# Side-chain choices in a minibinder against a But2 domain

How can a small helical protein grip a surface that mixes exposed aromatic rings with charged groups? Rings favor nonpolar cover, while charges need polar partners to replace the water they lose. This is the problem posed by the strands and loops of the target, the Ubiquitin 3 binding protein But2 C-terminal domain-containing protein from Didymosphaeriaceae.

Target sequence: MYLPTFLILGLSATVSALPPTSRRACTSYRTVSDPGFYASASLPSADFPDDPPYFENQILEFQPSFTSTSTCTLFGNFERGFPVRVDGNAAPKLNVYQRHSSTDKKLVGTFAALELDEQGETTDIVSSPIATFKCQEGTVFEFEVALSGAGSWASVAFEEDAESGFSVLAC

Starting binder, 80 residues: QRLGGVDLDLLSPRAREAFLRFMAPYSPRIREALAERMAEELRRYAAEHGPGVPMSLSEVLRFLRENFGLVSALEREERQ

Modelled complex:
């Protein structure tokens, strides 16, 4: 069972004798999808003209609970020392789309390539907001490796756990 | 050149690099399991595209994605 995370989000407090008048509860939600994250891409090069452009995007679905006034934020959260598999000749920055259907998606943010040590583990804690959106049932994001140079390719893969991966914070 | 049952000449140069780099951090047991699956995939590929046609980078990247769940589960098992 996922326990809600409570954040104290600014409140008007008068003199020290008065308690806070309200608390805004924020809850973090992990994907309801498989925790295995895998995204990869390759672009054609002159040396391999028969190798077409390829995109294998990761789809993650979230099911936040929310009220009519809630705001949701997609985060990338990673602990220090988290194992990540990166390959390729380009850094796997991610384009992040919010999907409305298989053919209707909108770019809503990006996620910088994780900085890894020689053992493929994150060098520092990451807590990066990617996109803010109005909370809705069945929120779906699509993650795409962003490539620009001819002949470039990259992949990023990891197994999400309780502390590391993509999450939706509903406030 | 062969790795287990996999004839690496049936992977394009870029595809070969991707495959070998993907396998490198896994245990010998997991590498052998993945190589067996790649050997099977290469047999299917030859039947579909003709003998001697190497798999491209994009085709190997798809193979790796399709098998990532399996190798992740095996790796978790080894850590238990």
């Amino acid at each position: 069972m996922y326990l809600p995370t409570f954040l104290i989000l600014g409140l008007s407090a008068t003199v020290s004798a008065l308690p806070p008048t309200s608390r805004r509860a924020c809850t973090s939600y992990r994907t309801v999808s498989d925790p295995g994250f895998y995204a990869s891409a390759s672009l054609p090069s002159a040396d391999f003209p028969d190798d077409p452009p390829y995109f294998e995007n990761q789809i993650l679905e979230f099911q936040p609970s929310f009220t009519s006034t809630s705001t949701c934020t997609l985060f990338g959260n990673f602990e220090r020392g988290f194992p990540v598999r990166v390959d390729g000749n380009a850094a796997p920055k991610l384009n992040v789309y919010q999907r409305h259907s298989s053919t209707d998606k909108k770019l809503v943010g990006t996620f910088a390539a994780l900085e890894l040590d020689e053992q493929g583990e994150t060098t520092d804690i990451v807590s990066s907001p990617i996109a803010t959106f109005k909370c809705q049932e069945g929120t779906v994001f699509e993650f795409e490796v962003a490539l620009s140079g001819a002949g470039s390719w990259a992949s990023v893969a990891f197994e999400e756990d309780a502390e590391s991966g993509f999450s939706v914070l509903a406030c | 050149q062969r790795l287990g049952g996999v004839d690496l000449d049936l992977l394009s140069p870029r595809a070969r690099e991707a495959f070998l780099r993907f396998m490198a951090p896994y245990s010998p047991r997991i590498r052998e399991a993945l190589a067996e699956r790649m050997a099977e995939e290469l047999r299917r590929y030859a039947a579909e595209h003709g003998p001697g046609v190497p798999m491209s980078l994009s085709e190997v990247l798809r193979f790796l994605r399709e098998n990532f769940g399996l190798v992740s589960a095996l790796e978790r098992e080894e850590r238990q």

All structures and outcomes here are predictions from a model, with no experimental test behind them. Each variant is made from the baseline, the best design so far, and compared with it. Target residues are marked as such; all others belong to the binder.

## The strand surface and its edges

What does L61Y do in helix 3, where Leu61 rests against target Tyr54 and Trp153? Predicted affinity falls sharply. The model cannot place the binder reliably, suggesting that a larger, polar-tipped ring fits poorly here.

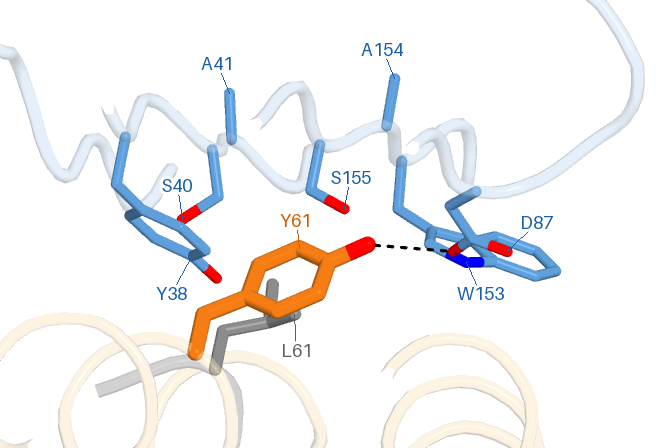
L61Y near target Tyr38, Ser40 and Trp153, with the old side chain gray, the new one orange and target residues blue. Each close-up shows one of several predicted models, with close polar atoms joined by dashes; the text counts only contacts that most of the models share.

What about S72R, farther along helix 3, where serine only grazes target Glu159? The variant comes out far ahead in the prediction and becomes the baseline. Arg72 forms salt bridges with target Asp34 and Glu159 and lies against target Gly36. Its length and broad cationic tip probably let it span both acids.

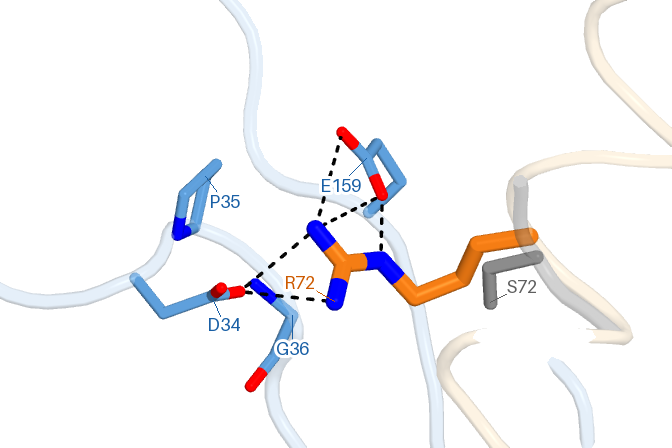
S72R beside target Asp34, Gly36 and Glu159.

How does R14Y fare in helix 1, where Arg14 leans on target Phe48? Predicted affinity falls steeply. Tyrosine still meets that ring, but Leu61 loses its contacts with target Tyr38 and Ser40. Ring contact apparently cannot replace a positive charge near this acidic target loop.

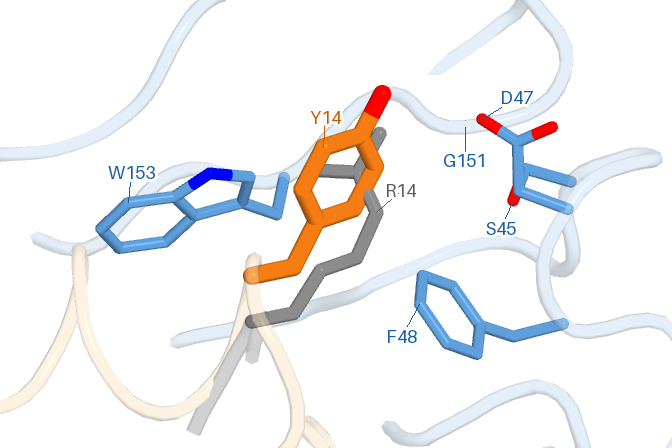
R14Y near target Asp47, Phe48 and Gly151.

What happens with R72K, which replaces the arginine bridging target Asp34 and Glu159? It comes out behind in the prediction. Lysine touches target Glu159 but makes neither salt bridge, so arginine's reach and shape seem to matter alongside its charge.

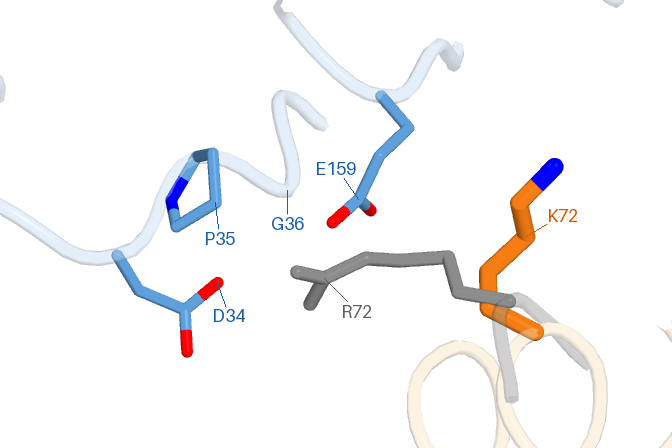
R72K beside target Asp34 and Glu159.

What follows from Y26E/S58L, when the loop residue Tyr26 contacts target Arg85 and Ser58 in helix 3 contacts target Tyr54? Predicted affinity falls greatly, and no dependable binding arrangement emerges. Losing the ring or crowding the serine's site could each be responsible.

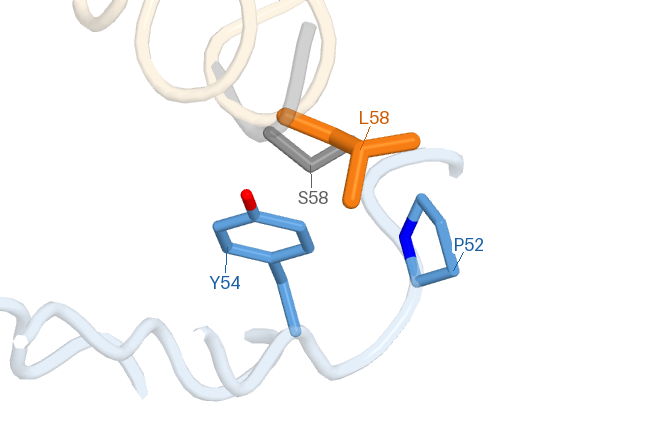
S58L near target Pro52 and Tyr54.

Leu61 now touches target Ser40, Tyr54 and Trp153, and its backbone hydrogen-bonds to target Tyr38. A helical turn away, Arg65 lies against target Tyr38 and pairs with target Glu56. What does L61Y/R65L do? It lands far behind in the prediction, with its placement uncertain. L61Y was already damaging alone, so the cost of R65L is unknown.

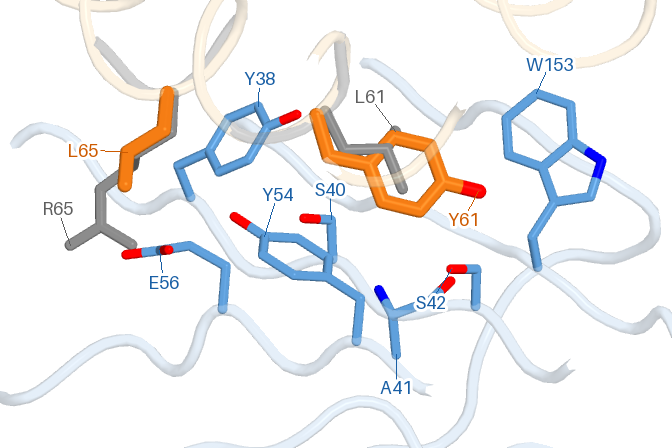
L61Y/R65L laid onto the earlier design's pose, near target Tyr38, Tyr54, Glu56 and Trp153.

## Around the acidic loop

What is the effect of S56R, in the loop before helix 3, where serine just brushes target Asp51? Predicted affinity rises, and the edit joins S72R in the baseline. Arg56 hydrogen-bonds to the backbone of target Asp50 and lies along target Asp51 and Pro52. A long, positive side chain plausibly suits this acidic loop even without a salt bridge.

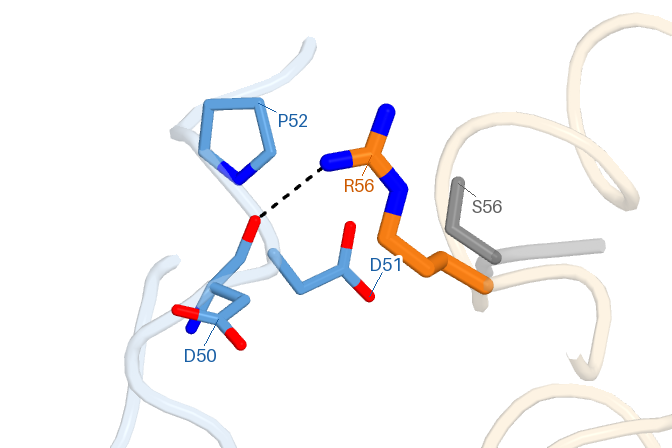
S56R beside target Asp50, Asp51 and Pro52.

Arg14 now contacts target Phe48, pairs with target Asp51 and hydrogen-bonds to the backbones of target Leu43 and Gly151. How does R14S compare? It comes out behind in the prediction. Serine makes no lasting contact. Arg56 takes up the contacts with target Phe48 and Asp51, which may cushion the loss.

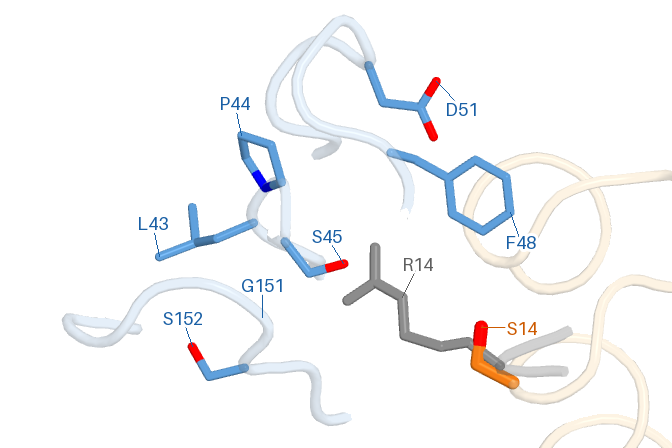
R14S near target Leu43, Phe48, Asp51 and Gly151.

And R62V, where Arg62 in helix 3 sits against target Tyr54? Predicted affinity falls. Valine keeps that contact, while the Leu61 backbone loses its hydrogen bond to target Tyr38. The contacts offer no clear explanation.

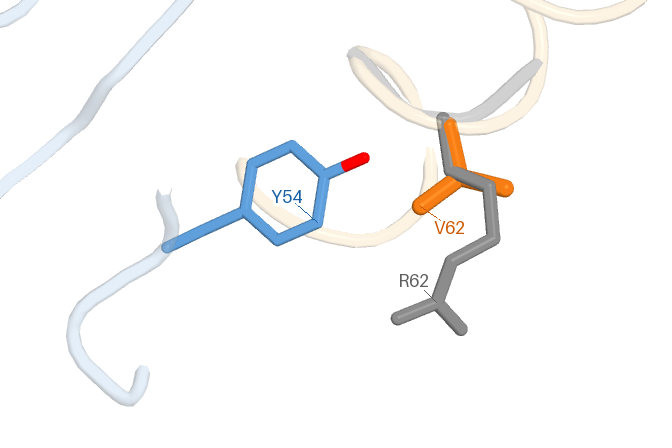
R62V beside target Tyr54.

## Helices 1 and 3 across the strands

What does R72H make of arginine's link to target Asp34 and Glu159? The fall in predicted affinity is large. Histidine hydrogen-bonds to target Glu159, but both salt bridges vanish and Leu61, Leu64 and Phe68 lose some packing. Shorter and mostly neutral, it probably cannot hold both acids.

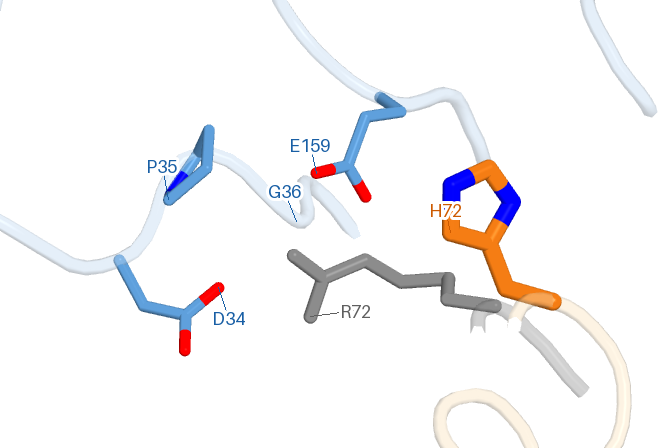
R72H near target Asp34, Gly36 and Glu159.

What if R21Q/R72A changes that same arginine together with Arg21, which reaches from helix 1 to hydrogen-bond with the backbone of target Gly88? Predicted affinity is about level, and neither edit is kept. Ala72 has no stable partner. Gln21 retains the hydrogen bond, touches target Asp87 and Trp153, and bonds through its backbone to target Arg85. A gain at position 21 may offset a loss at 72.

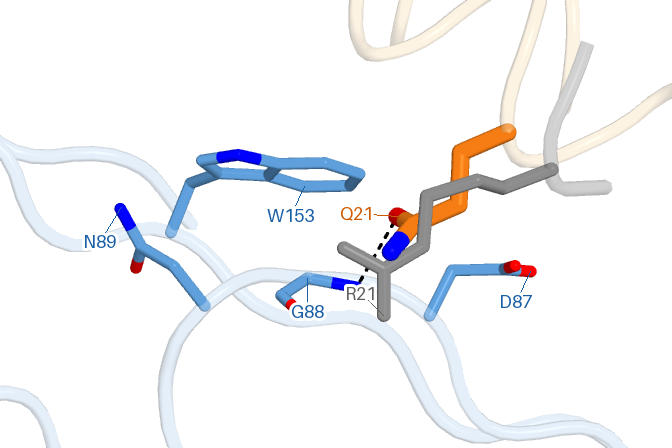
R21Q among target Asp87, Gly88 and Trp153.

How does L61V/R79E fare, with Leu61 nestled among target Ser40, Tyr54 and Trp153, and Arg79 skimming target Glu159 from the end of helix 3? It comes out far behind in the prediction, without a trustworthy modelled complex. Valine may underfill the site or weaken the helix, and glutamate may repel the target's acid; their effects cannot be separated.

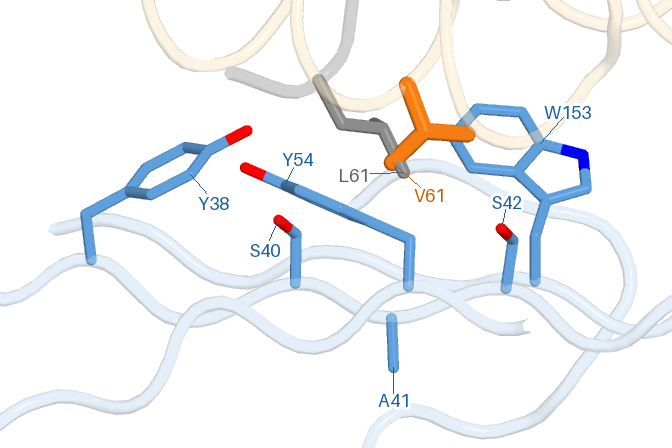
L61V near target Ser40, Tyr54 and Trp153.

What comes of E17V/R21Q in helix 1, where Glu17 touches target Trp153 and Arg21 bonds to target Gly88? Predicted affinity rises, and both edits enter the baseline. Val17 scarcely reaches the tryptophan, while Gln21 again engages target Arg85, Asp87, Gly88 and Trp153. The Phe22 backbone also gains a hydrogen bond to target Arg85. Glutamine may seat the helix better, though valine could contribute.

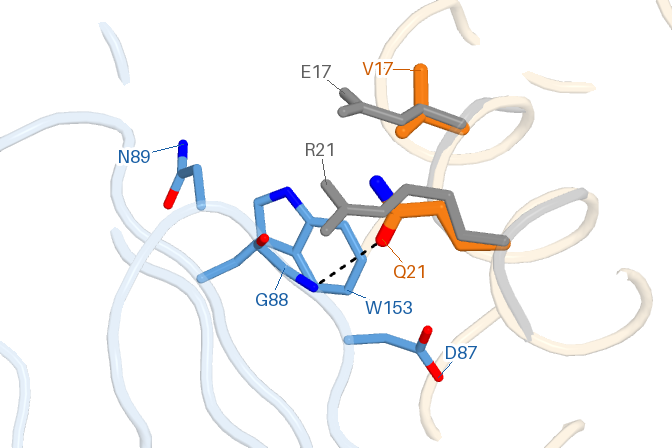
E17V/R21Q near target Asp87, Gly88 and Trp153.

Arg65 pairs with target Glu56 and hydrogen-bonds to the backbones of target Tyr38 and Asn57. What does R65K do? Predicted affinity is essentially unchanged, and the baseline keeps arginine. Lysine reproduces the contacts, so either long cation appears adequate.

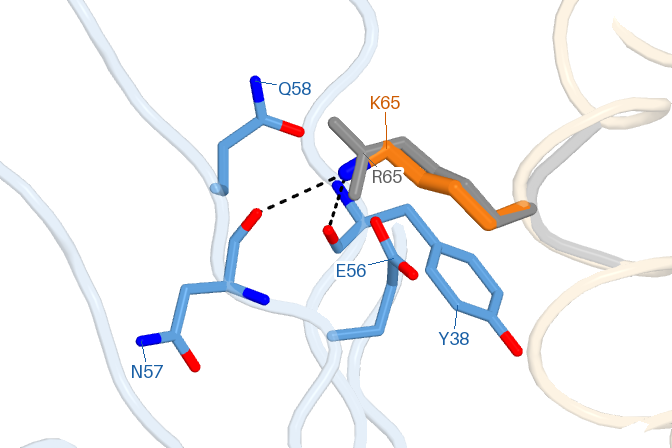
R65K beside target Tyr38, Glu56 and Asn57.

What about P25D, in the loop after helix 1, where proline rests against target Arg85? The variant comes out behind in the prediction. Asp25 sits close to target Asp87, and Gln21 and Tyr26 lose their hydrogen bonds to target Arg85. Repulsion between the acids is a likely cause.

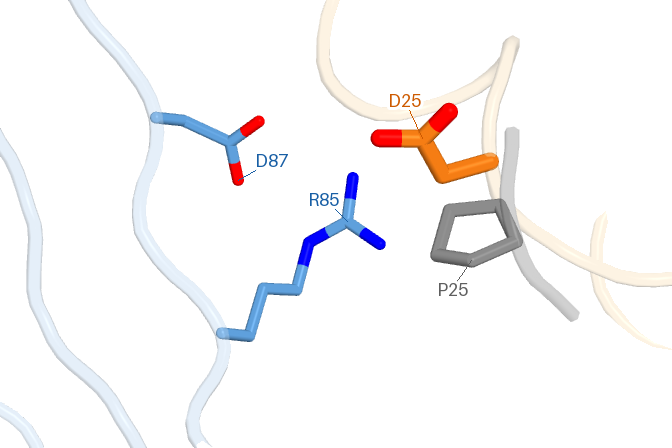
P25D near target Arg85 and Asp87.

How does Q21R/R29A compare, given that Gln21 contacts target Arg85, Asp87, Gly88 and Trp153, while Arg29 in helix 2 has no lasting target partner? Predicted affinity falls. Arg21 forms a salt bridge with target Asp87 but gives up glutamine's other partners. That looks like a poor trade, although an indirect effect of R29A remains possible.

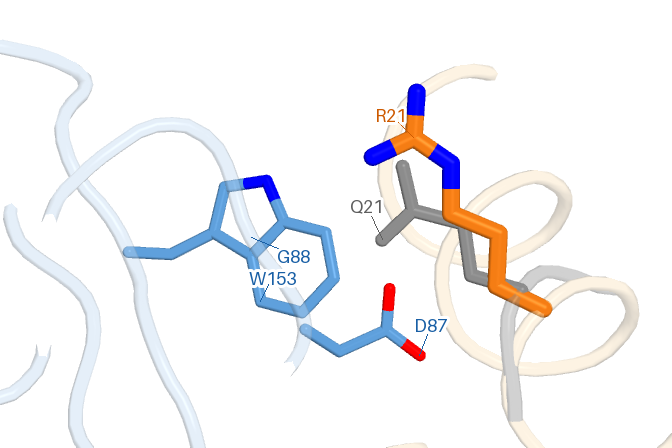
Q21R beside target Asp87, Gly88 and Trp153.

## The whole interface

The best design carries E17V/R21Q/S56R/S72R and comes out far ahead of the start in the prediction, with a confidently modelled interface.

Final sequence: QRLGGVDLDLLSPRARVAFLQFMAPYSPRIREALAERMAEELRRYAAEHGPGVPMRLSEVLRFLRENFGLVRALEREERQ

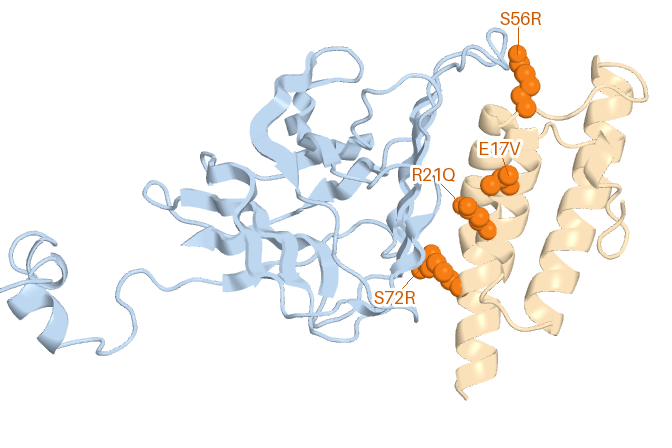
The final complex, with the target pale blue, the binder pale orange and side chains that differ from the start as orange spheres.

The predictions favor a nonpolar center flanked by long polar side chains. Leucine at 61 fits against target Tyr54 and Trp153, with the unvaried Leu57, Leu64 and Phe68 extending the packing. Arginine is preferred at 72, between target Asp34 and Glu159, and at 14 and 56, along the acidic loop. It also outranks valine at 62, while position 65 accepts arginine or lysine. Glutamine appears to suit 21, although it is only examined in paired edits.

The same predictions argue against tyrosine at 61, tyrosine or serine at 14, shorter side chains at 72, aspartate at 25 near target Asp87, and the combinations Y26E/S58L and L61V/R79E.